User: How does a binder cover a site that combines a greasy helix with strands bearing lysines and exposed backbone? The target is an excinuclease ATPase subunit from Comamonas, possibly one domain of it, and the design is an 88-residue minibinder.

Target: MNALKYACALLLVCGSLGAAHARDTQLLVPLDEVIQMGLADGKLDGSVTFHLSGAAAPAVKEALGDDVSNKKTNGVGKDDLTACRWAALSALIAFQASAKKRGADAVVDMHSVYKGNNVKDPVNFECHAGNIVVGVALKGSYAKTR

Starting design: SEEARAMARFLSEAMDEFFKEFSLGDPDKFMAKYEDDEELQRLLREAEDGFDDELFYKTFKRYMLRRYGVKFPDSMTADQFYELVKLA

In silico complex, binder last:
Amino acid sequence: MNALKYACALLLVCGSLGAAHARDTQLLVPLDEVIQMGLADGKLDGSVTFHLSGAAAPAVKEALGDDVSNKKTNGVGKDDLTACRWAALSALIAFQASAKKRGADAVVDMHSVYKGNNVKDPVNFECHAGNIVVGVALKGSYAKTR
Amino acid sequence: SEEARAMARFLSEAMDEFFKEFSLGDPDKFMAKYEDDEELQRLLREAEDGFDDELFYKTFKRYMLRRYGVKFPDSMTADQFYELVKLA
Repeated sequence: MNALKYACALLLVCGSLGAAHARDTQLLVPLDEVIQMGLADGKLDGSVTFHLSGAAAPAVKEALGDDVSNKKTNGVGKDDLTACRWAALSALIAFQASAKKRGADAVVDMHSVYKGNNVKDPVNFECHAGNIVVGVALKGSYAKTR
Repeated sequence: SEEARAMARFLSEAMDEFFKEFSLGDPDKFMAKYEDDEELQRLLREAEDGFDDELFYKTFKRYMLRRYGVKFPDSMTADQFYELVKLA
């Protein structure tokens, strides 16, 4: 791939581009849809359950620490909801792996900490969609419940 | 134009590669590929705390230079980059 060719093409195209306006769209998306998607795809195996803050959760027998999963994806050419679900699934996959290493069977008190703002919702996770980047920042506490 | 659409497709594919490796994959493994690039390391560490369109664009420009030898015009904004990639 010729770097000079692409640099020249970038200069030529830059002068003809339209105007875009920055955005930061907050979406509240049901977490259960992401869990079901992950189970259906085999990315989640059911060994770890996920519980949003304020939702019903099993009694905690042992607290095994907490974690934050910051996941982002390319949102260009995708509807915001689709990109949000993929970003959240990536976070759940990371939580599942870490929970297994710790001997946890659940992640509880899950909520958004995006840019340091706690957003708690018993049904939905918070997603932020820009023009380019779509992301989630989910905090969760690892627990042994069985 | 066809040239603009071809560029947009290339950039879109490179963006997908970047997010797959940095966000979906193992960030430490990805960063190790560029361990000798102090600037890229700094930008990637910043991105782990919060990754908006502006920080993404700064990071991605450095990544494209290192990965493909592609230098973006100094005058090109994140909004203009977005408009270009949308052509794909």

Model: It has to bury nonpolar surface while finding partners for the polar groups it covers. All structures and binding outcomes here are predicted, and none is measured.

User: The first trial puts F10S and L11D into the binder's first helix. What happens?

Model: The variant is far less likely to bind, by the model. Phe10 originally rests against target Met1 and Tyr6, and Leu11 grazes target Leu10. With both polar, no reliable complex emerges, perhaps because nonpolar contact or the fold suffers. The start remains the working design.

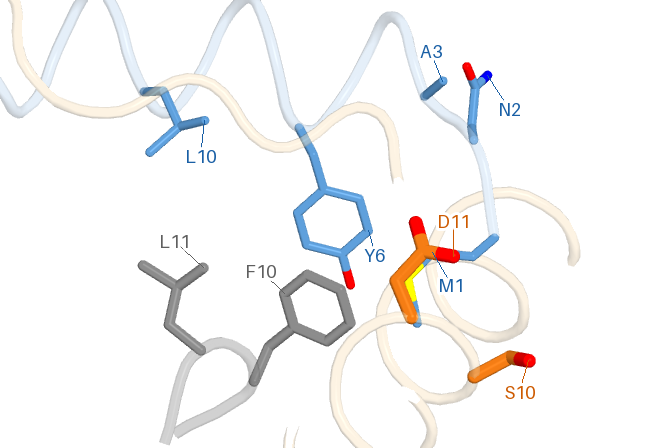
F10S and L11D overlaid on the earlier pose, with old side chains gray, new ones orange, and target residues, including Met1, Tyr6 and Leu10, blue. Throughout, dashed lines are the polar contacts of just the one model drawn; the text goes by what most predictions agree on, which may be fewer bonds.

User: What about S23E, F56I and M76L?

Model: This set is superior by the score and becomes the working design. In helix 1, Glu23 trades serine's hydrogen bond to the target backbone for salt bridges with target Lys71 and Lys72. Ile56 in helix 4 exchanges target Ile132 for Lys72, while loop residue Leu76 keeps target Cys14 but loses Leu10. No single mutation can take the credit.

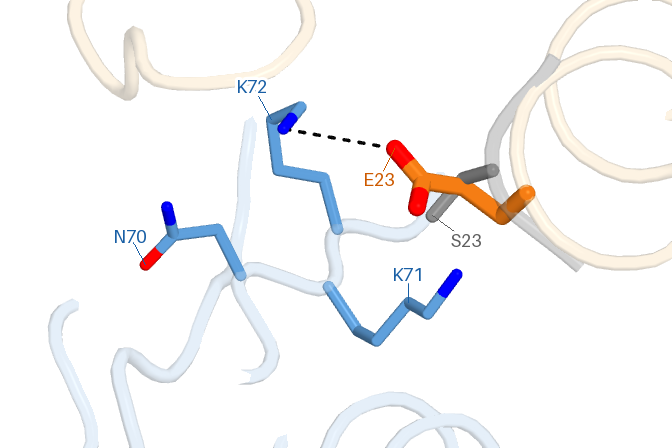
S23E beside target Lys71 and Lys72.

User: And F19N, F51Y and K86L?

Model: They are far inferior by the score, with no dependable placement. Phe19 in helix 1 had covered target Lys72, Thr73 and Asn74, and loop residue Phe51 a patch including target Tyr114 and Ala137. Lys86 only brushed target Val76, so the aromatic changes are likelier causes.

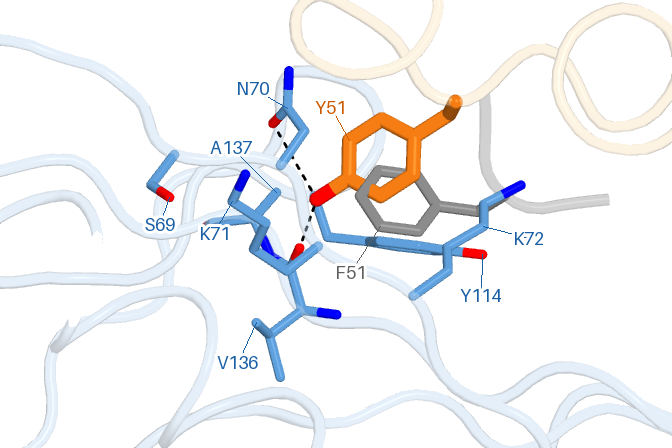
F51Y near target Lys72, Tyr114 and Ala137.

User: How do E23P and I56F fare?

Model: By the model, binding is far less likely. Phe56 regains target Ile132, but Pro23 loses the salt bridges and the backbone hydrogen bond to target Lys71. Proline's rigid ring and missing amide hydrogen may suit this backbone contact poorly.

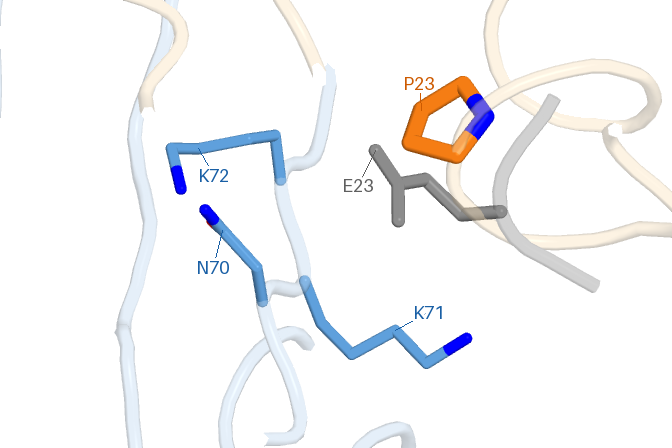
E23P beside target Lys71 and Lys72.

User: Suppose the trial is E23K with F51Y?

Model: That pair is inferior by the score. Lys23 puts a positive charge near target Lys72, plausibly turning attraction into repulsion. Tyr51 hydrogen-bonds to target Asn70 but loses Gly135 and Val136, so either mutation could be responsible.

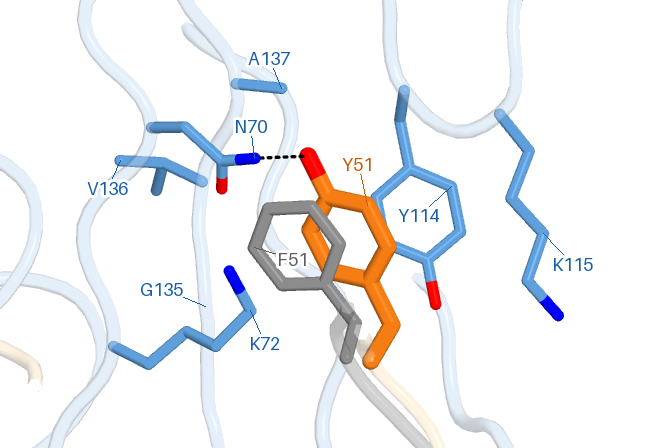
F51Y among target Asn70, Tyr114 and Ala137.

User: What do E23D and D79L do?

Model: They leave the design far less likely to bind, by the model, and its position uncertain. Aspartate has less reach toward the target lysines than glutamate, and Asp79 in helix 5 had touched target Ala20. Those contacts do not explain so large a drop.

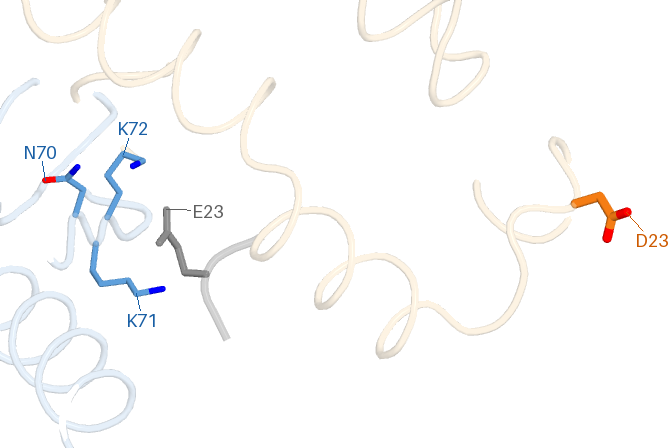
E23D overlaid on the earlier pose, near target Lys71 and Lys72.

User: What about F22D, E48D and Q80L?

Model: The score is about level, so none is kept. Asp22 gains a salt bridge with target Lys72 as Glu23 loses its bridge to target Lys71. The backbone bond from binder position 48 moves from target Lys72 to Asn70, and Leu80 loosens contact with target Leu17. Gains and losses may cancel.

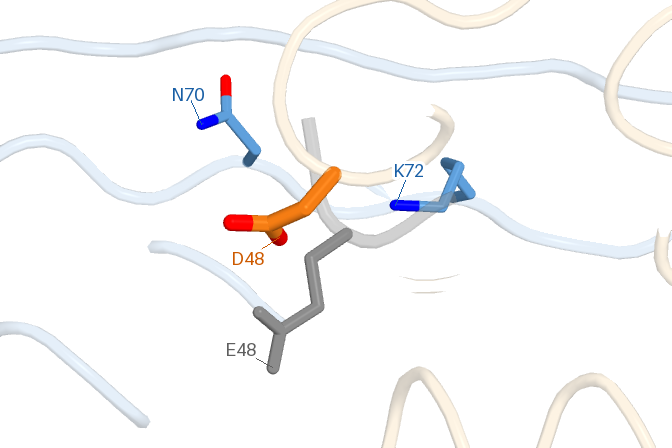
E48D with target Asn70 and Lys72.

User: And D49Y with V70L?

Model: Binding is about as likely as before, by the model, and the working design stands. Tyr49 in helix 3 gives up a hydrogen bond to target Asn70, though the binder's Glu48 backbone picks one up. Leu70 meets target Ala3 just as valine does.

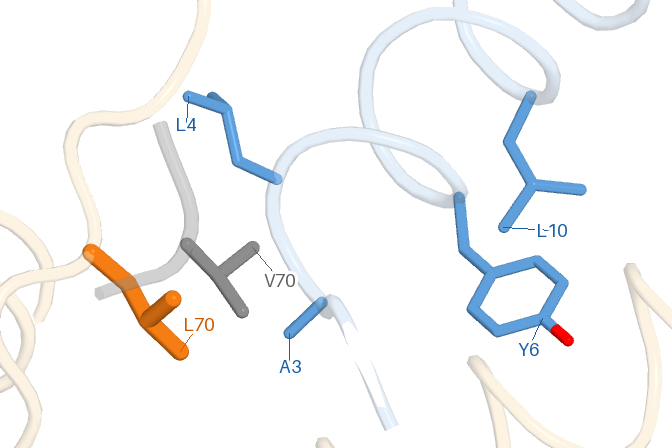
V70L near target Ala3.

User: How does a trial of M7I, L24I and L76A go?

Model: It roughly ties by the score and is set aside. Ile7 keeps target Leu10 while swapping Tyr6 and Ala9 for Ala7. Ile24 only skims target Ser90, and Ala76 lets go of target Cys14. These nonpolar contacts appear forgiving.

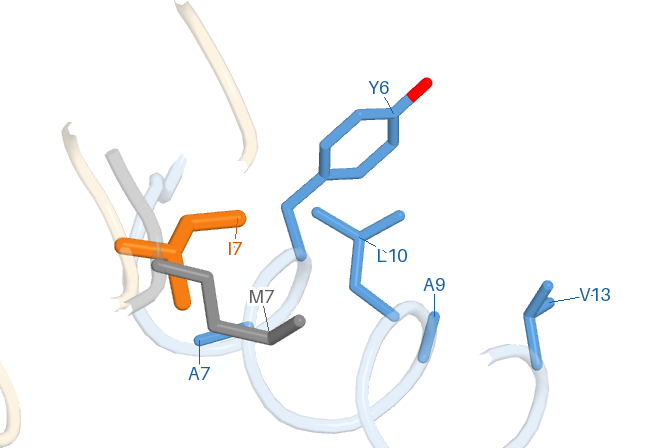
M7I against target Tyr6, Ala7 and Leu10.

User: What follows from F19Y, L24A and Y57F?

Model: The result is inferior by the score. Tyr19 hydrogen-bonds to the backbone of target Ile132 but leaves Lys72. Ala24 loses target Ser90, while binder position 57 stays marginal. The new polar bond may not repay the lost packing.

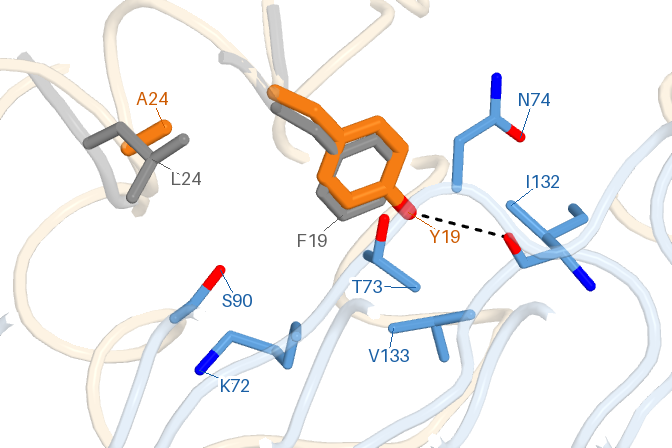
F19Y and L24A with target Lys72, Ser90 and Ile132.

User: And F81V with Y82F, in helix 5?

Model: The model makes this variant less likely to bind. Val81 loses a light touch on target Ile132, and Phe82 holds target Val76 and Asn131 but drops Ala20 and Ile132. The smaller side chains may seat this helix less well.

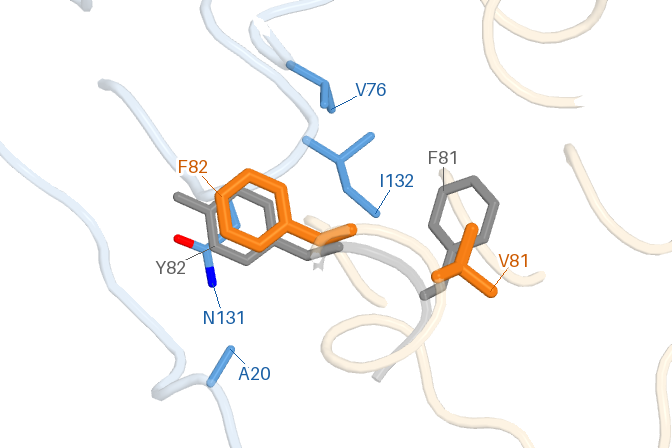
Y82F and F81V near target Ala20, Val76, Asn131 and Ile132.

User: What about D16Y, D49L and F51R?

Model: By the score, they are inferior. Tyr16 forfeits a hydrogen bond to target Asn74 and a salt bridge to Lys78, and Leu49 loses its bond to target Asn70. Arg51 leaves most of phenylalanine's patch and pairs with target Asp24, apparently too little compensation.

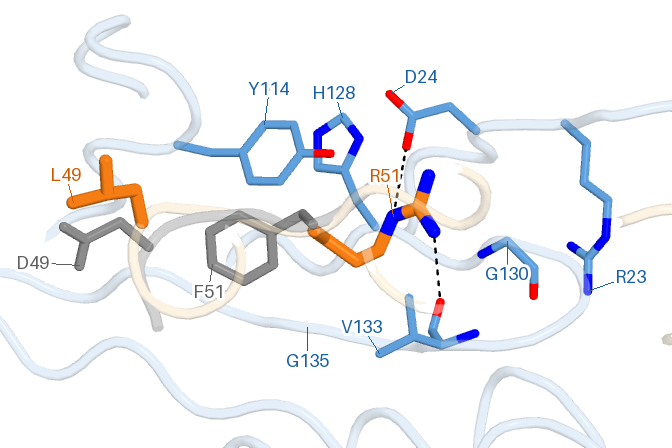
F51R and D49L with target Asp24, His128 and Val133.

User: How do E23G, D49S and L76M turn out?

Model: Together they are far less likely to bind, by the model, which finds no convincing arrangement. Glu23 had bridged the target lysines, Asp49 had bonded to target Asn70, and Leu76 had touched target Cys14. Methionine is tolerated in the starting design, but this trial cannot isolate a cause.

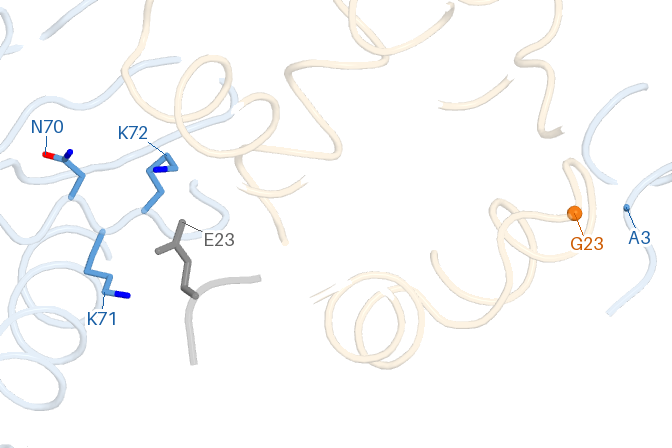
E23G overlaid on the earlier pose, beside target Lys71 and Lys72.

User: And L24E with I56F?

Model: The pair is superior by the score and enters the working design. Glu24 has less contact with target Ser90 than leucine had, while Phe56 lies across target Ile132 and Val133. Binder Glu23 also gains a bond to the backbone of target Lys72. The ring may suit that nonpolar patch, and its presence here points to proline as the problem in the E23P trial.

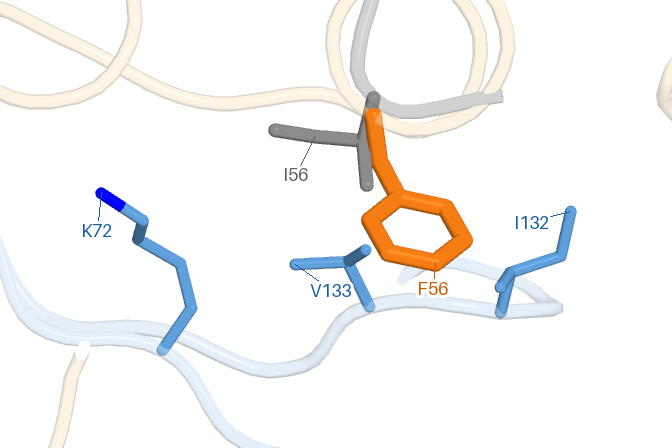
I56F with target Lys72, Ile132 and Val133.

User: What do A47G and G50D change?

Model: Little, by the score, and neither carries forward. Gly47 in helix 3 makes a backbone hydrogen bond to target Lys72, but binder Glu48 loses one to target Asn70. Loop position 50 stays peripheral.

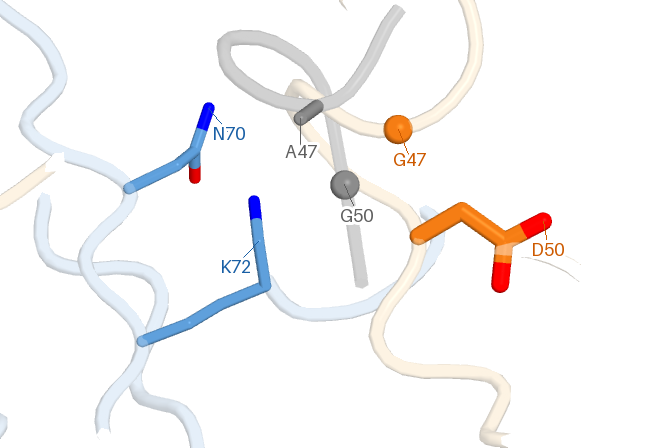
A47G and G50D near target Asn70 and Lys72.

User: How about F19Q and D53F?

Model: This variant is far inferior by the score and has no trustworthy complex. Phe19 had covered target Lys72 through Asn74 and Val133, while Asp53 in helix 4 had hydrogen-bonded to the backbone of target Asn131, Ile132 and Val133. A phenyl ring cannot make those bonds, and glutamine offers less nonpolar surface, so either loss could matter.

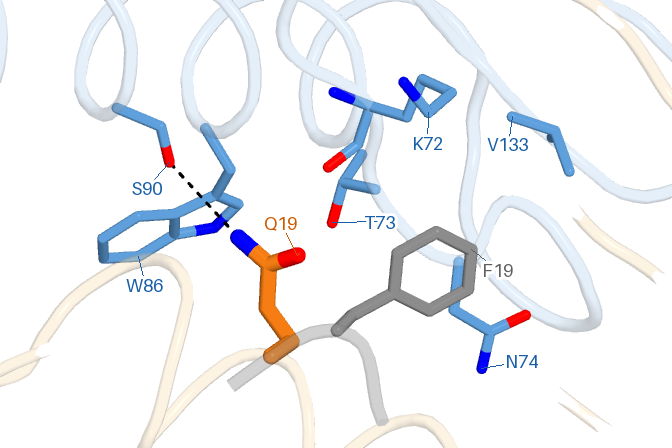
F19Q beside target Lys72, Thr73, Asn74 and Val133.

User: And A4F with M15T, in helix 1?

Model: The modelled likelihood of binding is essentially unchanged, so the working design stays. Phe4 only grazes target Val13, as alanine does, and Thr15 keeps a faint contact with target Asn74. Both seem to sit at the margin.

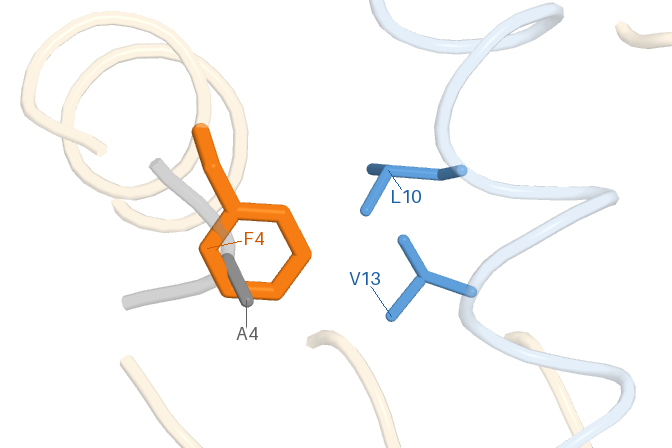
A4F near target Leu10 and Val13.

User: What happens with E23G and F60L?

Model: The design is more likely to bind, by the model, and both mutations are kept. Gly23 gives up the salt bridge, but it and Glu24 now bond backbone to backbone with target Lys72, and Glu24 also hydrogen-bonds to target Thr73. Leu60 in helix 4 just reaches target Ile132, where phenylalanine had no steady contact. Glycine may let the backbones pair, although its opposite outcome alongside D49S and L76M suggests that context matters.

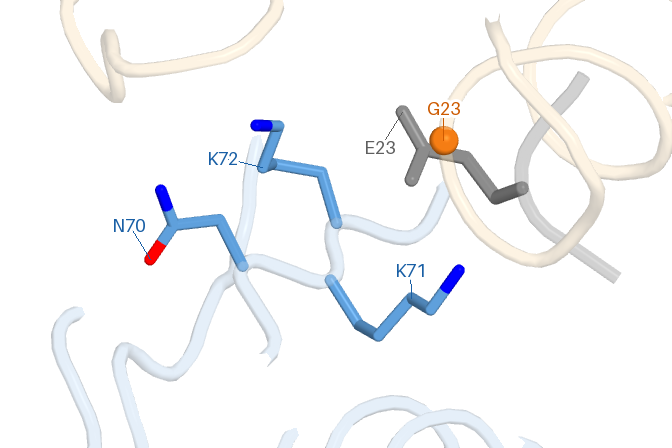
E23G with target Asn70, Lys71 and Lys72.

User: Which design ranks highest overall?

Model: That one, which is far superior to the start by the score and has a confidently predicted interface. It carries S23G, L24E, F60L and M76L, with Phe56 restored.

Final design: SEEARAMARFLSEAMDEFFKEFGEGDPDKFMAKYEDDEELQRLLREAEDGFDDELFYKTLKRYMLRRYGVKFPDSLTADQFYELVKLA

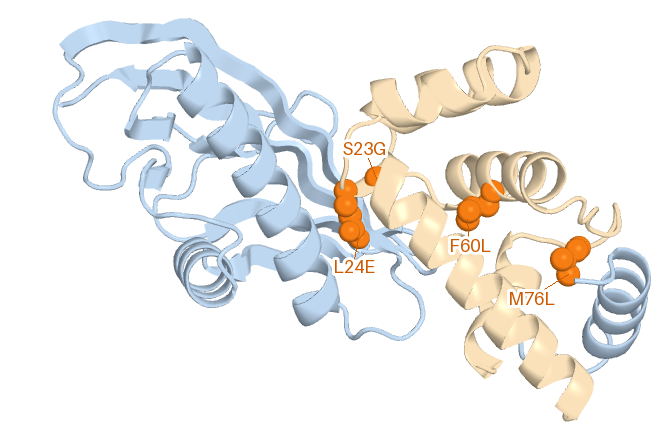
The whole final complex, with the target pale blue, the binder pale orange, and side chains that differ from the start as orange spheres.

User: So what does this target want from a binder?

Model: The predictions favor phenylalanines at binder positions 19, 51 and 56 against the target strands, with Asp53 bonding to the backbone of target Asn131 through Val133. Binder Asp16 and Asp49 supply partners for target asparagines, and Gly23 with Glu24 pairs with the backbone of target Lys72. Binder Phe10 and a nonpolar residue at position 7 cover the target helix, while Tyr82 reaches the target loops.

The predictions disfavor polar replacements at binder positions 10, 19 and 51, bulky aromatics in place of Asp16 or Asp53, trimming Phe81 and Tyr82 together, and proline, lysine or aspartate at position 23. Because these mutations come in groups, each single-position preference remains an inference.